Student: The target is the transcriptional regulatory protein DevR (DosR) from Atribacteria.

Target sequence: MVSTTNKTIKVFLVDDNRFFLEGLAYIIATNQQLQVVGTANNGKEALKKIGEANPNVVVTDLVLPDINGIRLAKEILNKKNDVRVIVLSIYKDPEFIKAAKKVGVFAYLYKDESVDQLNRTIIEAYRSLSIQPTKKV

Starting minibinder: MSLEEKLEEPRRNKKTRKKPKREIFYQLLGEELYAAELGLTDRDAIRARIIRRAEERGIYGEEAERMADEILPLVMEFIRRMAQ

Here is the predicted structure of the unmutated complex.
């Protein structure tokens, strides 16, 4: 039987640990709805590659070597209105969550959560694009 | 205090901080996928390496073996697909 999955949600991943990205990308790609279209190890690289890859959803670490993931999200969302950003972090500090909300991050998730939760949130973020495209602040 | 100032210590400590087991899981999987691309495809060697690297990260005994047994099938399937 041939799979007829017609939708591929384009996912871009940002984290400074290359092996973390490789493992996470592989697991995400096992979901038939999701396609990892690129990765980056820092914010500057992410901004450059996102322009070409045109992802639907960007998942970024909070702590990056050049800029933080909330600043990265702000820059992405200022340039594009057809993308959602998810922060994936170990830090649960309320001020980080509040800052992420202020710049329009779709969700703030934790690295100790299941991949199923991450995948559901990615799909939810994608579906929100057909209802309320991101506006430039 | 700015967000950047609040993140200075987290950035400085990132390599030394304690990592959640889920994060370690993805890292070890990624290391083995990379090793497999380089031709390191022996099942027993892969399992032993995962256990050793889990132990280096503070995951010991039965827990390290469980993590290896979760990762190993994923790596072996990756290897099988590379052979096609």
């Amino acid at each position: 039987m041939v799979s007829t999955t017609n939708k591929t949600i384009k996912v871009f991943l940002v984290d400074d640990n290359r092996f973390f990205l490789e493992g996470l990308a592989y697991i995400i790609a096992t979901n038939q709805q999701l396609q990892v279209v690129g990765t980056a190890n820092n914010g500057k690289e992410a901004l450059k590659k996102i322009g070409e890859a045109n992802p639907n959803v960007v998942v970024t670490d909070l702590v990056l070597p050049d800029i933080n993931g909330i600043r990265l999200a702000k820059e992405i969302l200022n340039k594009k209105n057809d993308v959602r950003v998810i922060v994936l972090s170990i830090y649960k500090d309320p001020e980080f969550i509040k800052a992420a909300k202020k710049v329009g991050v779709f969700a703030y998730l934790y690295k100790d959560e299941s991949v199923d939760q991450l995948n559901r949130t990615i799909i939810e973020a994608y579906r929100s694009l057909s209802i309320q495209p991101t506006k430039k602040v | 205090m700015s967000l950047e100032e609040k993140l200075e210590e987290p950035r400085r400590n990132k390599k030394t901080r304690k990592k959640p087991k889920r994060e370690i899981f993805y890292q070890l999987l990624g290391e083995e996928l990379y090793a497999a691309e380089l031709g390191l495809t022996d099942r027993d060697a892969i399992r032993a390496r995962i256990i050793r690297r889990a132990e280096e990260r503070g995951i010991y005994g039965e827990e390290a073996e469980r993590m290896a047994d979760e990762i190993l099938p994923l790596v072996m399937e990756f290897i099988r697909r590379m052979a096609q």

Tutor: Every structure and binding outcome here is a computed prediction, not a measurement.

Student: Binder Lys14 forms salt bridges with target Asp16 and Asp61 and a hydrogen bond to Val63's backbone. Does Lys14Ala enhance predicted affinity over the starting design?

Tutor: No, it's comparable. Alanine only grazes target Asp16 and Val63, and binder Arg11 loses its Val63 contact. Removing a positive charge near target Lys111 may offset the lost bonds.

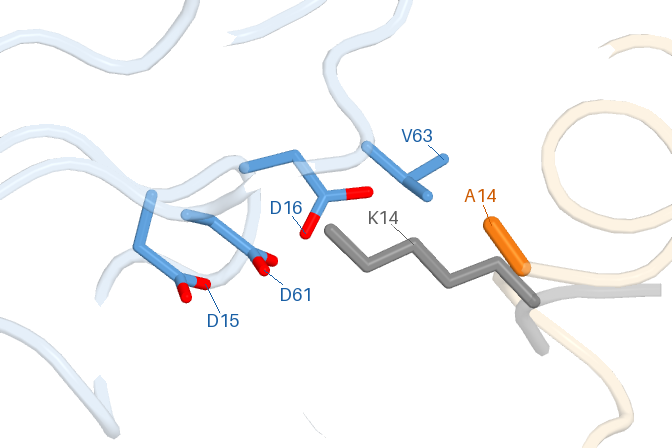
Lys14Ala is shown with the old side chain gray, the new one orange, and target Asp15, Asp16, Asp61 and Val63 blue. These views use one predicted model apiece and draw its polar contacts as dashes; a bond that most other predictions lack is treated as absent in the text.

Student: Binder Leu74 touches target Ile27, and its backbone hydrogen-bonds to target Tyr26. Is Leu74Met predicted to bind less or more avidly?

Tutor: About equally. Methionine keeps both interactions, probably because it is similarly hydrophobic and the bond uses the backbone.

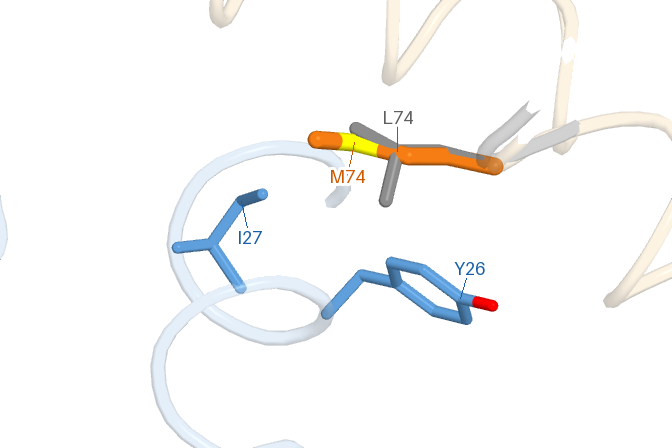
Leu74Met is shown beside target Tyr26 and Ile27.

Student: In the binder's first helix, Lys6 rests against target Glu95 and Phe96. What does Lys6Met do?

Tutor: Predicted binding holds steady. Methionine touches the same pair, suggesting that a long side chain serves here with or without a charge.

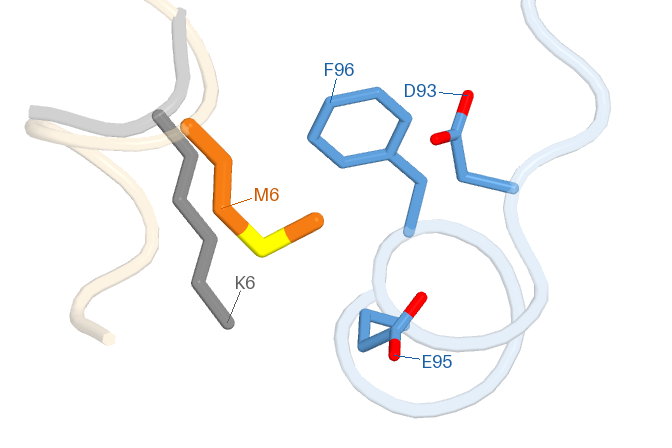
Lys6Met is shown with target Asp93, Glu95 and Phe96.

Student: Back at binder Leu74, beside target Tyr26 and Ile27, is Leu74Phe an upgrade?

Tutor: No, it's a predicted sideways move. The ring contacts target Tyr26, Ile27 and Thr30, but the backbone hydrogen bond disappears. The gain and loss may cancel.

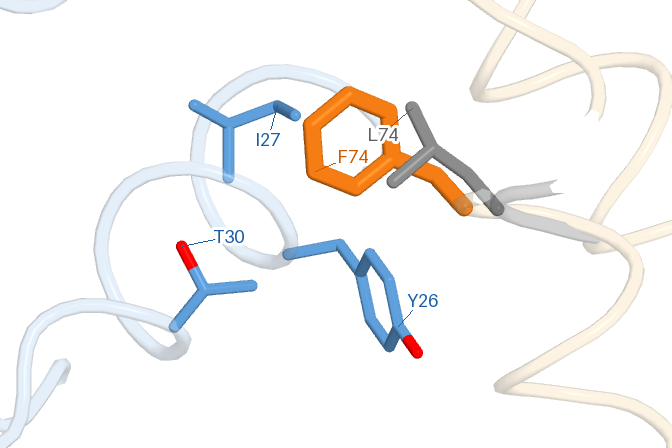
Leu74Phe is shown with target Tyr26, Ile27 and Thr30.

Student: Leu29, in the binder's second helix, lies against target Gly23 and Ile27. Does Leu29Ile enhance affinity?

Tutor: No, modelled affinity is comparable. Isoleucine keeps both contacts, so an aliphatic side chain of the same size seems to fit equally well.

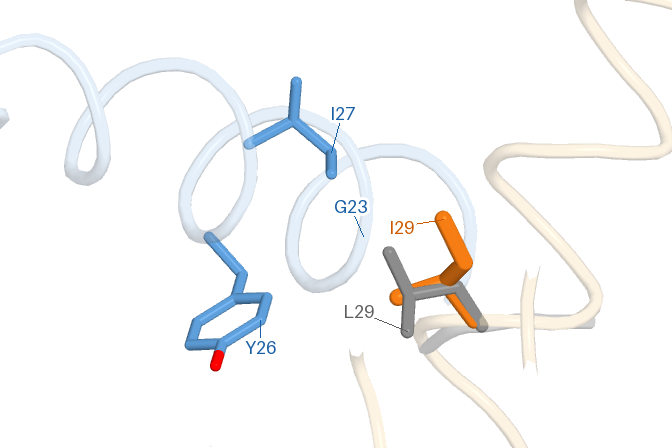
Leu29Ile is shown with target Gly23, Tyr26 and Ile27.

Student: With that same leucine over target Gly23 and Ile27 replaced, does Leu29Pro bind less or more avidly?

Tutor: Far less avidly, by prediction, and no reliable bound arrangement emerges. Proline lacks the backbone hydrogen that a helix uses for bonding, so it probably distorts this one.

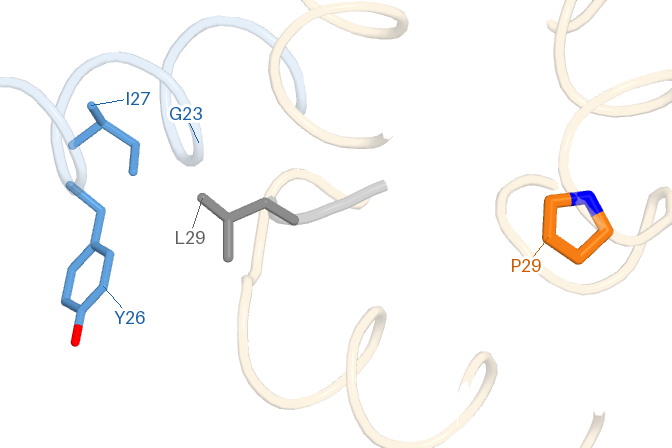
Leu29Pro is overlaid on the earlier design's pose, near target Gly23, Tyr26 and Ile27.

Student: Binder Phe78, in the fourth helix, leans on target Tyr26. What does Phe78Tyr do?

Tutor: Predicted binding holds steady. Tyrosine retains the contact with target Tyr26, although binder Gln27 loses touch with target Phe20. The hydroxyl appears to add little.

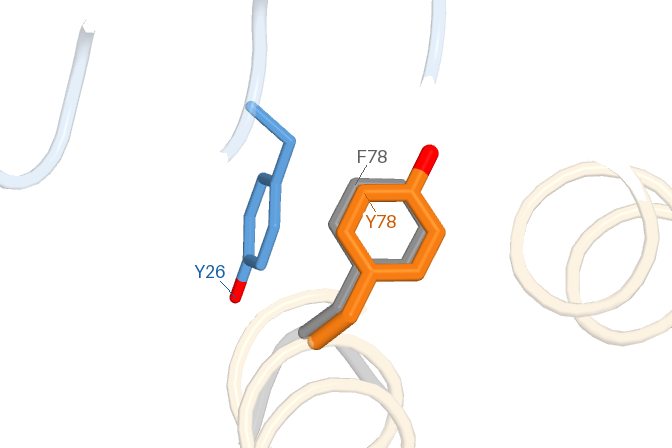
Phe78Tyr is shown beside target Tyr26.

Student: Back at binder Leu29, which meets target Gly23 and Ile27, is Leu29Tyr an upgrade over the running best?

Tutor: No, it's a large predicted downgrade, and the binder's placement becomes uncertain. Glycine lets a neighboring helix approach closely, so the space over target Gly23 may suit leucine or isoleucine but not a bulky ring.

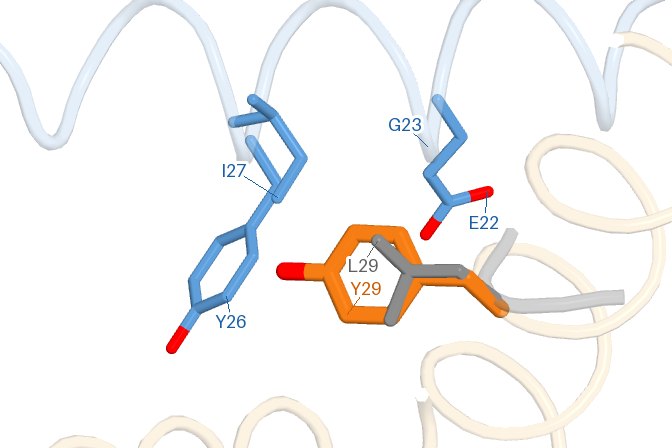
Leu29Tyr is overlaid on the earlier design's pose, near target Glu22, Gly23, Tyr26 and Ile27.

Student: Binder Arg11 touches target Val63 and Pro65 and hydrogen-bonds to Leu64's backbone. Does Arg11Phe enhance affinity?

Tutor: No, predicted affinity is greatly diminished. Phenylalanine touches target Val63 and Leu64 without the hydrogen bond. Binder Leu3 also loses target Ile70 and Phe96, and binder Glu4 loses its bond to target Asn68. The rigid ring may unseat the start of the helix.

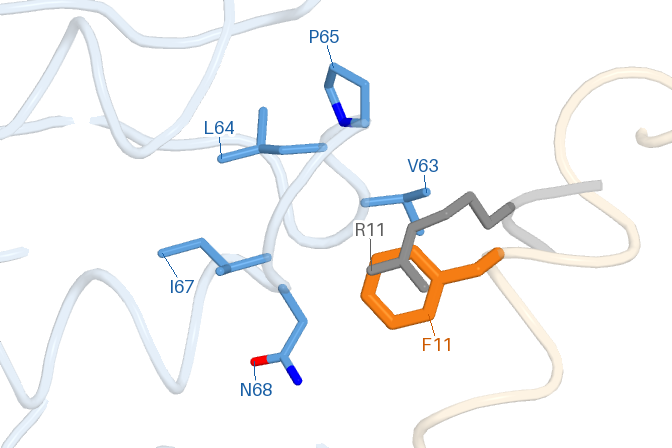
Arg11Phe is shown with target Val63, Leu64, Pro65 and Asn68.

Student: Binder Glu37 sits near another negative charge, target Glu22. Does Glu37Ile bind less or more avidly?

Tutor: About equally, by prediction. Isoleucine makes no lasting target contact, and the repulsion it removes is probably weak.

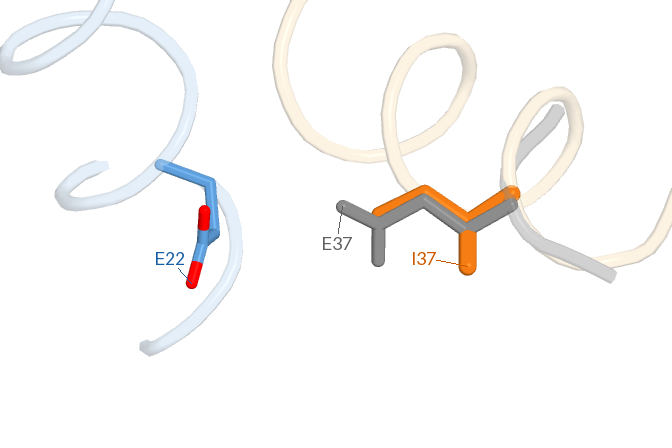
Glu37Ile is shown near target Glu22.

Student: The binder's own Tyr26 nestles against target Phe20, Leu24 and Ile27. What does Tyr26Glu do?

Tutor: It sharply weakens predicted binding, and the binder has no well-defined placement. The likely cause is trading a large ring for a charge on a hydrophobic patch.

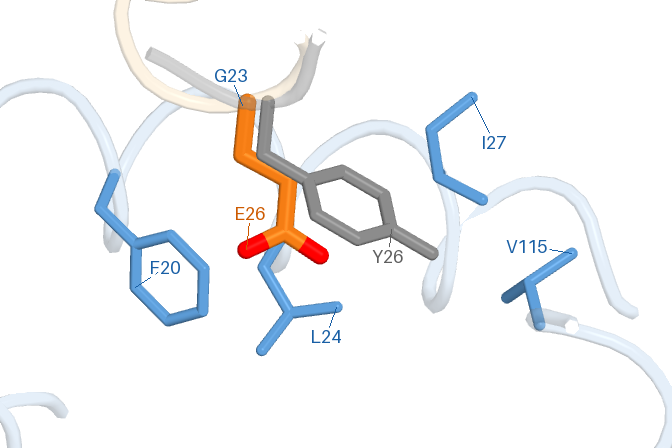
Tyr26Glu is overlaid on the earlier design's pose, near target Phe20, Leu24 and Ile27.

Student: Binder Gln27 touches target Asn17 and Phe20. Is Gln27Ile an upgrade?

Tutor: Yes, it's a predicted upgrade, and it replaces the starting design as the running best. Isoleucine has the same partners, so contacts alone don't explain the gain. A nonpolar side chain may suit the ring of target Phe20 better than an amide does.

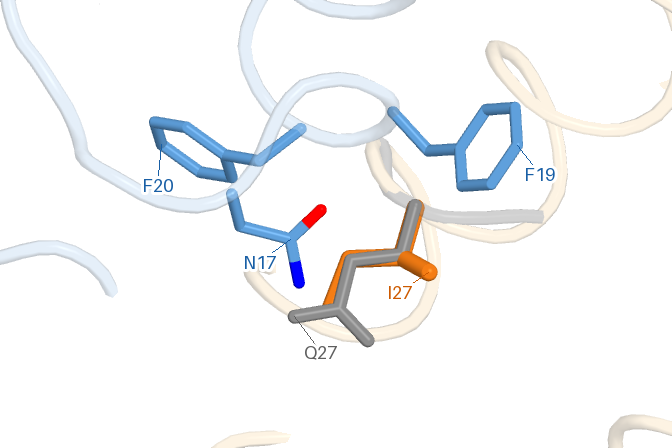
Gln27Ile is shown with target Asn17, Phe19 and Phe20.

Student: With Gln27Ile in place, binder Phe78 touches target Tyr26 and also hydrogen-bonds to it through the binder's backbone. Does Phe78Tyr enhance affinity here?

Tutor: No, computed affinity is comparable. Both interactions persist, and neither seems to need the added hydroxyl.

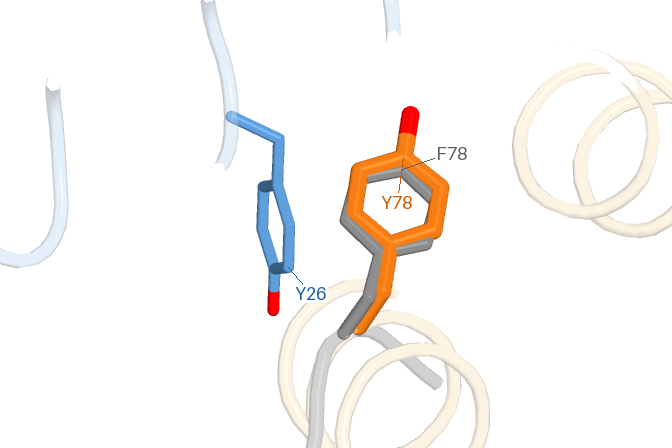
Phe78Tyr is shown against target Tyr26.

Student: Binder Tyr26 still meets target Phe20, Leu24 and Ile27. Does Tyr26Phe bind less or more avidly than the running best?

Tutor: It's expected to bind about equally. Phenylalanine keeps those partners and adds target Gly23 and Val115, while binder Phe25 loses target Ile27. Taken with the glutamate variant, this suggests that the ring matters and the hydroxyl is dispensable.

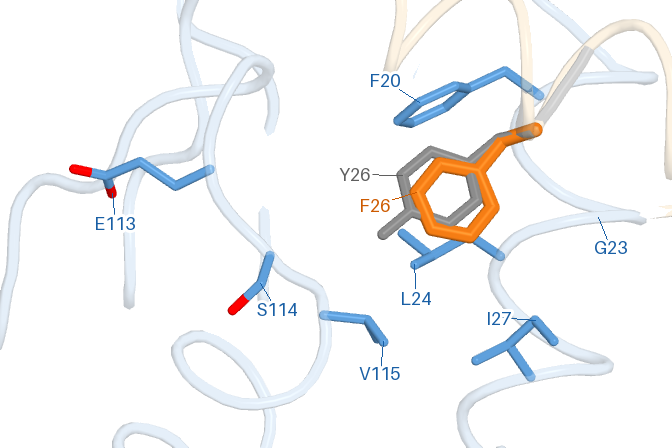
Tyr26Phe is shown with target Phe20, Gly23, Leu24, Ile27 and Val115.

Student: Pro10, in the binder's first helix, touches target Tyr91. What does Pro10Ala do?

Tutor: It strengthens predicted binding and joins Gln27Ile in the running best. Alanine still touches target Tyr91. Binder Lys6 gains a salt bridge with target Asp93, binder Leu3 trades target Ile70 for Ala99, and binder Glu4 loses its bond to target Asn68. Alanine favors helices, so this one may settle into a better position.

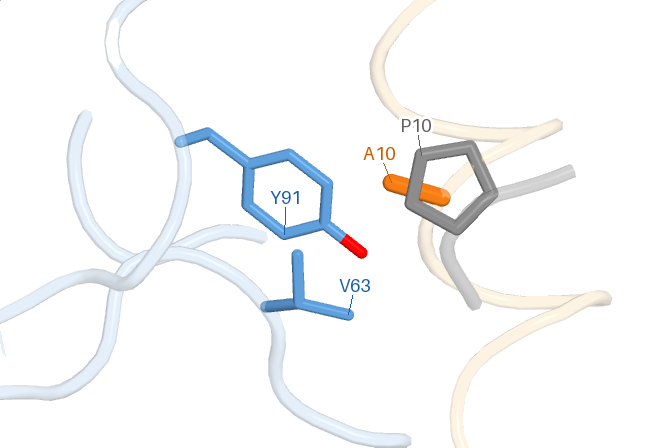
Pro10Ala is shown with target Val63 and Tyr91.

Student: With both edits carried forward, binder Tyr26 contacts target Phe20, Leu24 and Ile27. Is Tyr26Phe an upgrade here?

Tutor: No, it's a predicted sideways move, so tyrosine stays. Phenylalanine again adds target Gly23 and Val115, but either ring apparently covers the patch adequately.

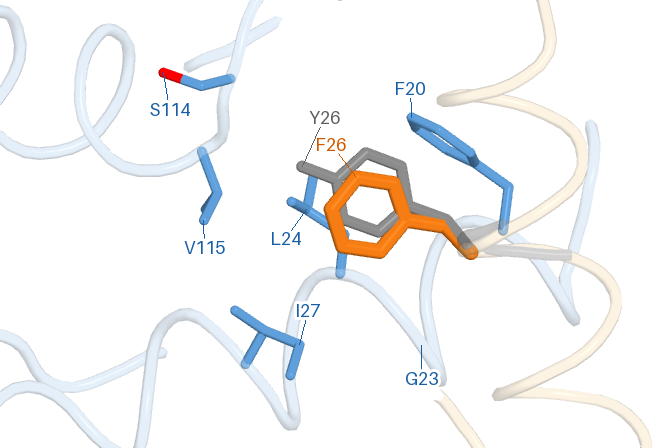
Tyr26Phe is shown among target Phe20, Gly23, Leu24, Ile27 and Val115.

Student: Which design is best overall?

Tutor: Pro10Ala/Gln27Ile, which is predicted to bind far better than the start and has a confidently modelled interface.

Its sequence: MSLEEKLEEARRNKKTRKKPKREIFYILLGEELYAAELGLTDRDAIRARIIRRAEERGIYGEEAERMADEILPLVMEFIRRMAQ

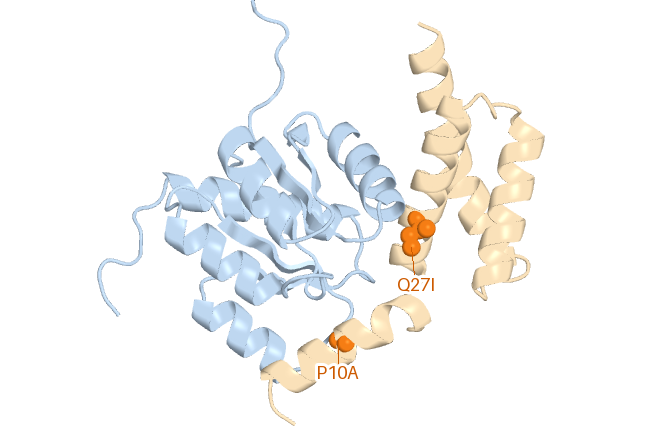
The final complex shows the target pale blue and the binder pale orange, with the Pro10Ala/Gln27Ile side chains as orange spheres.

Student: What does this target want from a binder?

Tutor: The predictions favor a hydrophobic face on the binder's second helix, set against target Phe20, Gly23, Leu24 and Ile27. On the binder, that means tyrosine or phenylalanine at 26, isoleucine over glutamine at 27, and leucine or isoleucine at 29. In the first helix, they favor alanine over proline at 10, beside target Tyr91, and arginine at 11, against the target loop around Val63.

Binder positions 74 and 78 accept the similar hydrophobic or aromatic side chains tried, and the charges at 6, 14 and 37 each appear dispensable in the starting design. The choices to avoid, on these predictions, are glutamate at 26, proline or tyrosine at 29, and phenylalanine at 11.